# A helical minibinder against a Flavobacteriaceae putative endonuclease

Target, a putative endonuclease from Flavobacteriaceae: MPYVYILSNPRRTTLYINFTQDIDTCLAAHRAGTESPFTKKYILVHLIYFEPFEKIETAQARARQLKNWHRAWKWNLIMAANPKLRALSTTDAEPSSASQPYTL

Starting binder, 68 residues: PESFGELAQRALAGEKPSRSEIEQMRQRIENLKRELKSSTSSIKRQALQMLIRFGERMLARMERLAAQ

The two are predicted to dock like this:
């Protein structure tokens, strides 16, 4: 299943928006620092939002649309879905405050 | 056909949905629930649970907007 996904840094100051055919492999590669020099450099490894698609082409188009949005509109959508800005890609052993969104 | 995200963003903006858009959102939520049931990834399950809850809130909002 294709997804558009949004990553953020621990301080929740920066967004990375992209699309993928395989979300689990893609997130693992970002965390390993092997997917993007940009996300590696800025520690953009916390999944805070995603959207499902049936076709990769529509996911790509949506990612482009979201990238062109005003910054505030991106954050409003994300916070409507994930008001605590919780990291959704961490292990199931980490329900704690390690990714708390206190720096917004 | 509108994506889950496009339906949600219109609902957040207060746009009055059509009956077709409400049914599309119901179907997208059901598809997410099926994906959750088949998922063995604990990471993906947490993200799917968040998205299902968000979708249900947006569907309720869409139904209220349509009733105005």
């Amino acid at each position: 299943m294709p997804y558009v996904y949004i990553l953020s840094n621990p301080r929740r100051t920066t967004l990375y928006i992209n699309f993928t055919q395989d979300i689990d492999t893609c997130l693992a590669a970002h965390r390993a620092g092997t997917e993007s020099p940009f996300t590696k450099k800025y520690i953009l490894v916390h999944l805070i939002y995603f959207e499902p698609f049936e076709k990769i082409e529509t996911a790509q188009a949506r990612a482009r649309q979201l990238k062109n949005w005003h910054r505030a509109w991106k954050w409003n959508l994300i916070m409507a879905a994930n008001p605590k800005l919780r990291a959704l890609s961490t292990t199931d052993a980490e329900p704690s405050s390690a990714s708390q969104p206190y720096t917004l | 056909p509108e994506s889950f995200g496009e339906l949600a963003q219109r609902a957040l903006a207060g746009e009055k949905p059509s009956r077709s858009e409400i049914e599309q959102m119901r179907q997208r939520i059901e598809n997410l629930k099926r994906e959750l049931k088949s998922s063995t990834s604990s990471i993906k399950r947490q993200a799917l649970q968040m998205l299902i809850r968000f979708g249900e809130r947006m569907l309720a909002r869409m139904e209220r907007l349509a009733a105005q």

The site centred on target strand residues Phe50 and Pro52, flanked by helices bearing Ile23, Arg62 and Ala80 and a loop bearing Leu88. The binder met it mainly with its first and third helices. All structures and binding outcomes here were computed, not measured.

## The third helix at the nonpolar centre

With the binder replacement Leu51Phe, predicted recognition of the target deteriorated sharply from the starting design, the current lead. Leucine had rested against target Phe50 and Pro52; phenylalanine kept Phe50 but exchanged Pro52 for Tyr49 and Ala81, while binder Met50 lost Ala81. The ring probably crowded its neighbours.

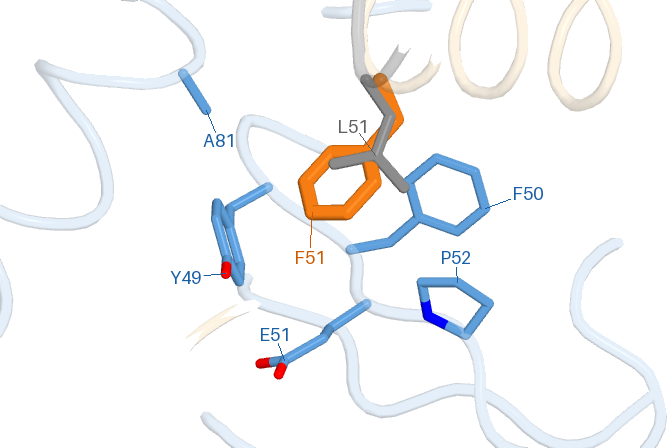
Leu51Phe, with the old side chain gray, the new one orange, and target Tyr49, Phe50, Pro52 and Ala81 blue. In every panel, a dashed line is a polar contact in that particular model; only those that persist from model to model count as bonds in the text.

For Phe54Leu, the consequence was much worse predicted binding. The ring had covered target Ala80 and Ala81, whereas leucine met Tyr49, Leu77 and Ala81. The binder shifted, and its Gly5 and Gln9 lost their hydrogen bonds to target Arg62. A broad ring over the small alanines may have held the whole binder in register.

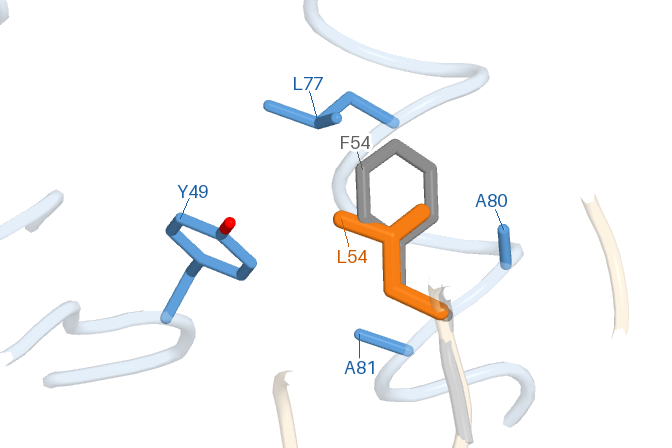
Phe54Leu near target Tyr49, Leu77, Ala80 and Ala81, with the old binder superimposed on the new pose.

## The flanks around target Arg62 and Ile23

Carrying Gln9Ile in the first helix, the modelled complex appeared far less stable than the current lead. Isoleucine retained contact with target Trp69 and added Leu77, but could not reproduce glutamine's hydrogen bond to Arg62. Binder Gly5 also lost its bond to that arginine, and a new salt bridge from binder Glu6 apparently did not compensate.

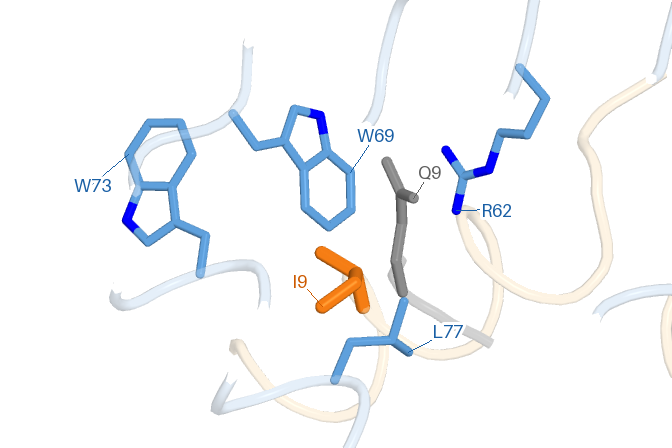
Gln9Ile beside target Arg62, Trp69 and Leu77.

Lys44Leu, early in the third helix, made the binder tighter in prediction. Lysine had lain against target Tyr3 and Ile23; leucine touched Ile23 and Phe50, and binder Arg28 gained a salt bridge to target Glu54. This largely nonpolar patch probably suited a compact hydrocarbon better than a charge. The design became the current lead.

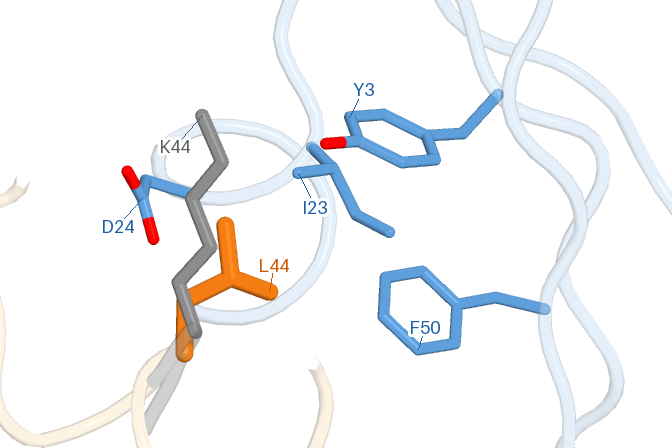
Lys44Leu among target Tyr3, Ile23, Asp24 and Phe50.

When Glu6Tyr was made in the first helix, predicted recognition continued essentially unaltered. Glutamate had only grazed target Arg62 and Gln65, and tyrosine merely brushed Arg62, so little seemed to depend on either. The replacement was not kept.

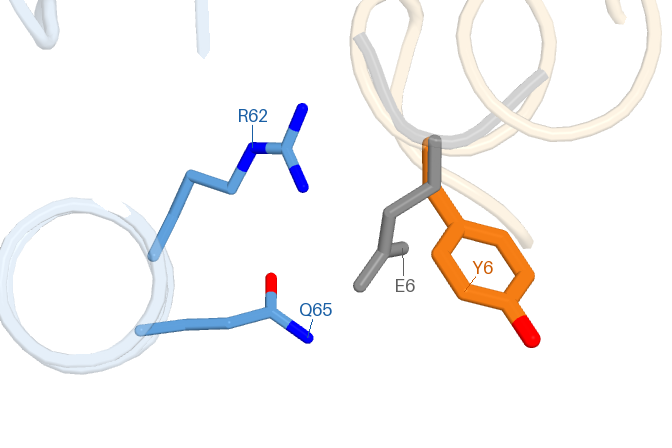
Glu6Tyr near target Arg62 and Gln65.

In the case of Gln9Ser, computed binding held, and the current lead stayed. Like glutamine, serine hydrogen-bonded to target Arg62 and touched Trp69. Set beside the isoleucine design, this suggested that a polar partner for the arginine mattered more than side-chain length.

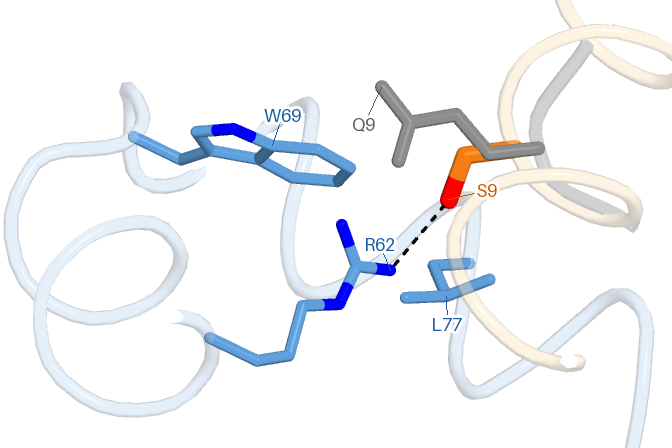
Gln9Ser with target Arg62, Trp69 and Leu77.

## The second helix along the rim

With Leu32Phe, the modelled complex appeared less stable than the current lead. Both side chains touched target Pro52, but contacts along the third helix rearranged: despite some gains, binder Leu44, Ala47 and Leu48 lost packing against target Ile23, Leu88 and Phe50, respectively. The added bulk may have disturbed the neighbouring helix.

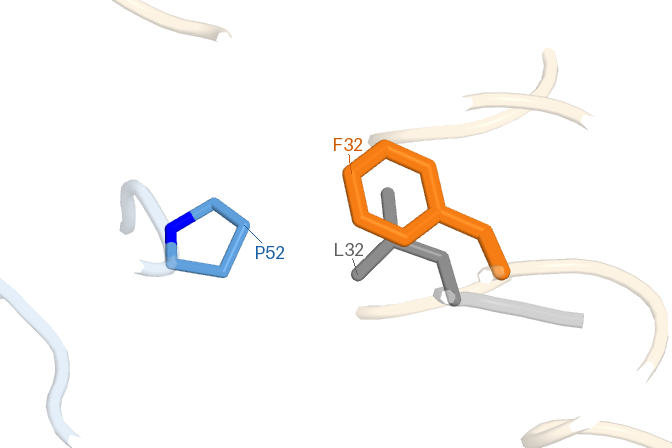
Leu32Phe against target Pro52.

Asn31Asp left the binder neither tighter nor looser in prediction and was not retained. Asparagine had scarcely reached target Glu54, and aspartate placed a like charge near it. Any repulsion was presumably softened by water at the rim.

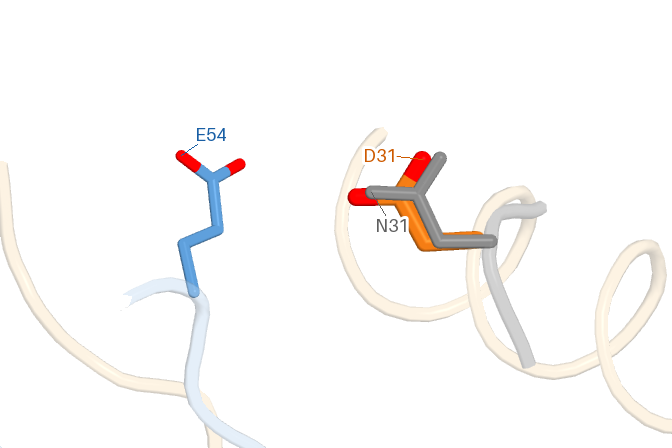
Asn31Asp near target Glu54.

## The third helix over target Phe50 and Leu88

Once Ala47Gly was made, predicted recognition improved. Alanine's packing against target Phe50 and Leu88 disappeared, while the backbone hydrogen bond to Leu88 persisted. Binder Ile43 gained contact with target Asp24 and a backbone-to-backbone bond with Thr90, although binder Arg28 lost its salt bridge and Leu51 its contact with target Pro52. Removing the methyl group may have let the two backbones settle closer. This design, which retained Leu44, became the current lead.

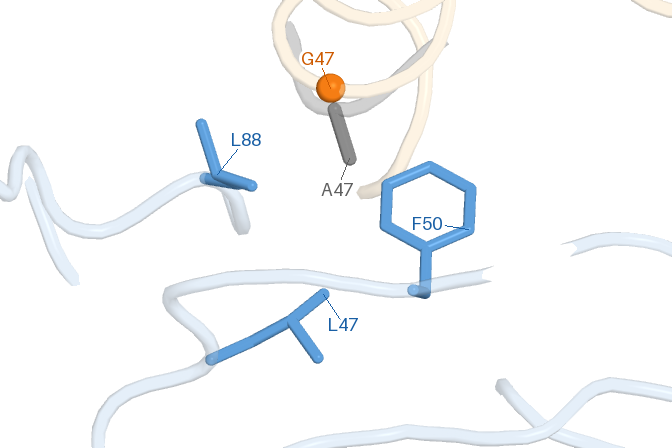
Ala47Gly beside target Leu47, Phe50 and Leu88.

The consequence of Leu44Arg was a steep fall in predicted binding. Leucine had bridged target Ile23 and Phe50, but the arginine design could not be placed reliably, so its contacts were unknown. As with lysine, a long, positively charged side chain seemed ill suited to this patch.

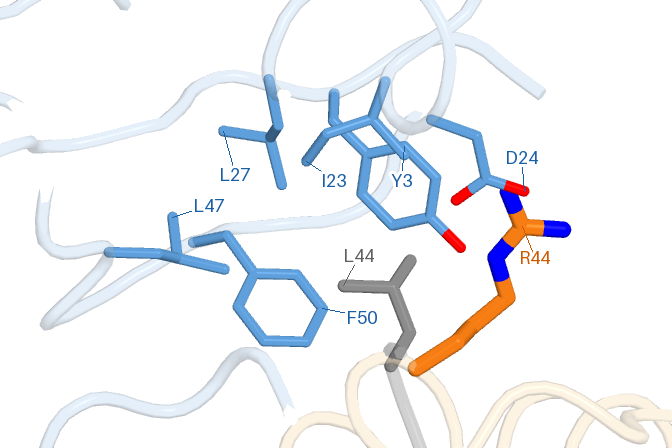
Leu44Arg overlaid on the earlier design's pose, with target Tyr3, Ile23, Asp24 and Phe50.

Bearing Leu51Ala, the computed complex appeared less stable than the current lead. Leucine had reached target Phe50, whereas alanine made no lasting contact, and binder Ile43 lost its backbone bond to target Thr90. Together with the phenylalanine design, this pointed to a space best filled by a medium-sized side chain.

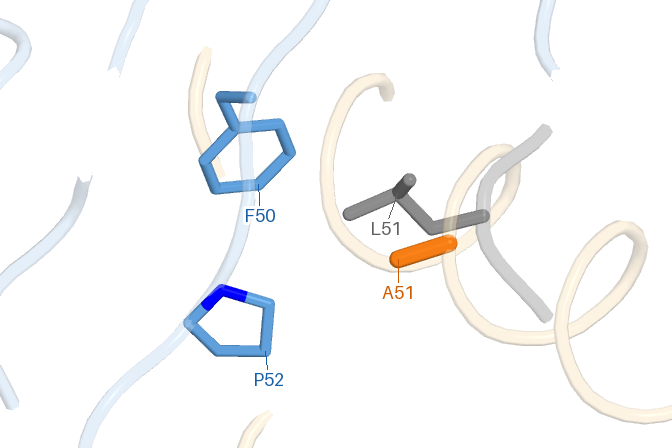
Leu51Ala with target Phe50 and Pro52.

## The edges of the site

Glu35Asp, in the second helix, made the binder neither tighter nor looser in prediction. Both acids lay against target Met1, so the shorter chain apparently sufficed. Glutamate was retained.

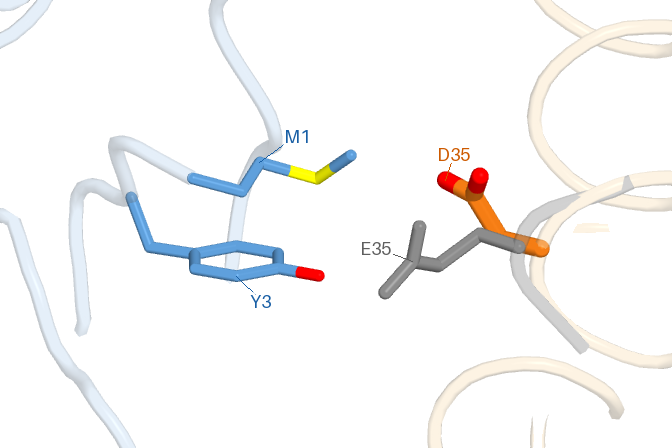
Glu35Asp near target Met1 and Tyr3.

With Phe4Tyr in the first helix, expected recognition remained much the same, and phenylalanine stayed. Either ring leaned on target Pro52, a common pairing of aromatic and proline rings, and the hydroxyl added no contact.

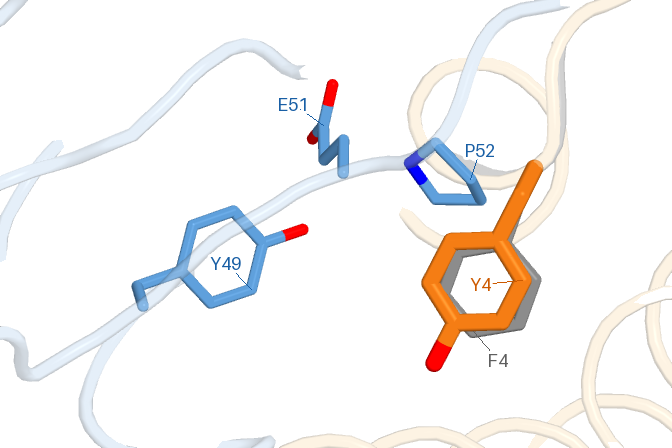
Phe4Tyr beside target Tyr49, Glu51 and Pro52.

For Ser3Ile, in the binder's opening loop, predicted binding worsened. Isoleucine preserved serine's contact with target Phe53 and also reached Arg62. The contacts did not explain the decline.

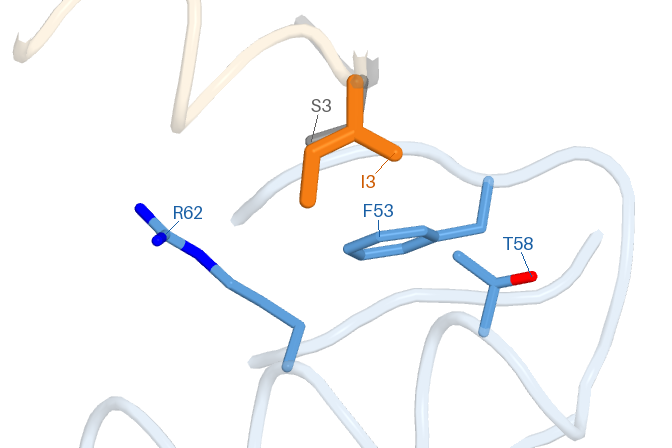
Ser3Ile among target Phe53, Thr58 and Arg62.

## The start of the third helix

Carrying Ser42Asn, the modelled complex appeared about as stable as the current lead, which stayed in place. A hydrogen bond to target Thr90 gave way to a glancing contact, suggesting that this particular bond contributed little.

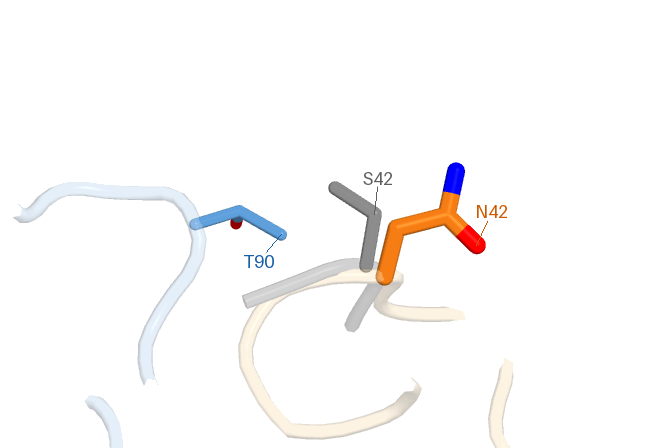
Ser42Asn near target Thr90.

Leu44Trp was predicted to make the binder looser than the current lead. Tryptophan kept target Ile23 and Phe50, added Tyr3 and hydrogen-bonded to Asp24. Elsewhere, binder Arg28 regained its salt bridge and Glu35 lost target Met1. Despite its extra contacts, the indole was probably too bulky to sit as comfortably as leucine.

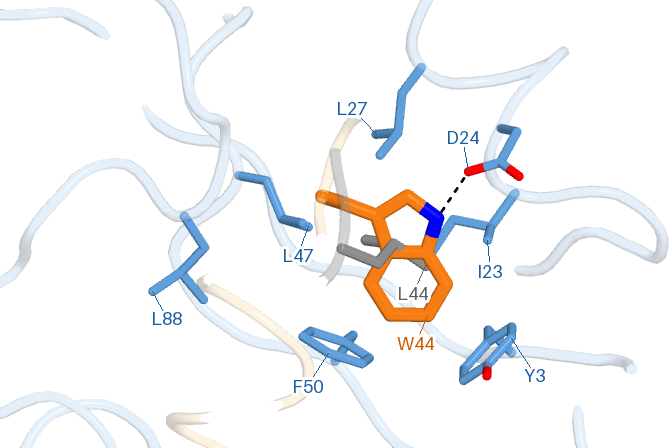
Leu44Trp among target Tyr3, Ile23, Asp24 and Phe50.

## The interface as a whole

The best design combined Lys44Leu and Ala47Gly. Its interface was confidently modelled, and it was predicted to bind better than the starting design.

Its sequence: PESFGELAQRALAGEKPSRSEIEQMRQRIENLKRELKSSTSSILRQGLQMLIRFGERMLARMERLAAQ

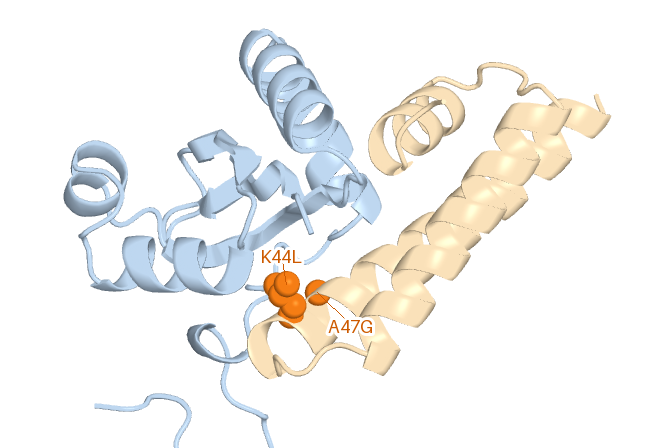
The final complex, with the target pale blue, the binder pale orange and the replacements Lys44Leu and Ala47Gly marked by orange spheres.

The predictions favoured a third helix fitted closely to the nonpolar surface around target Phe50. On the binder, that meant leucine at 44 and 51, phenylalanine at 54 over target Ala80 and Ala81, and glycine at 47, where the backbones met. In the first helix, they favoured glutamine or serine at 9, able to hydrogen-bond to target Arg62. Binder positions 4, 6, 31, 35 and 42 each tolerated the one replacement tried.

The predictions disfavoured positive charge or great bulk at 44, a ring or a mere methyl at 51, leucine at 54, phenylalanine at 32, and isoleucine at 3 or 9. Side chains of suitable size and polarity counted for more than additional contacts.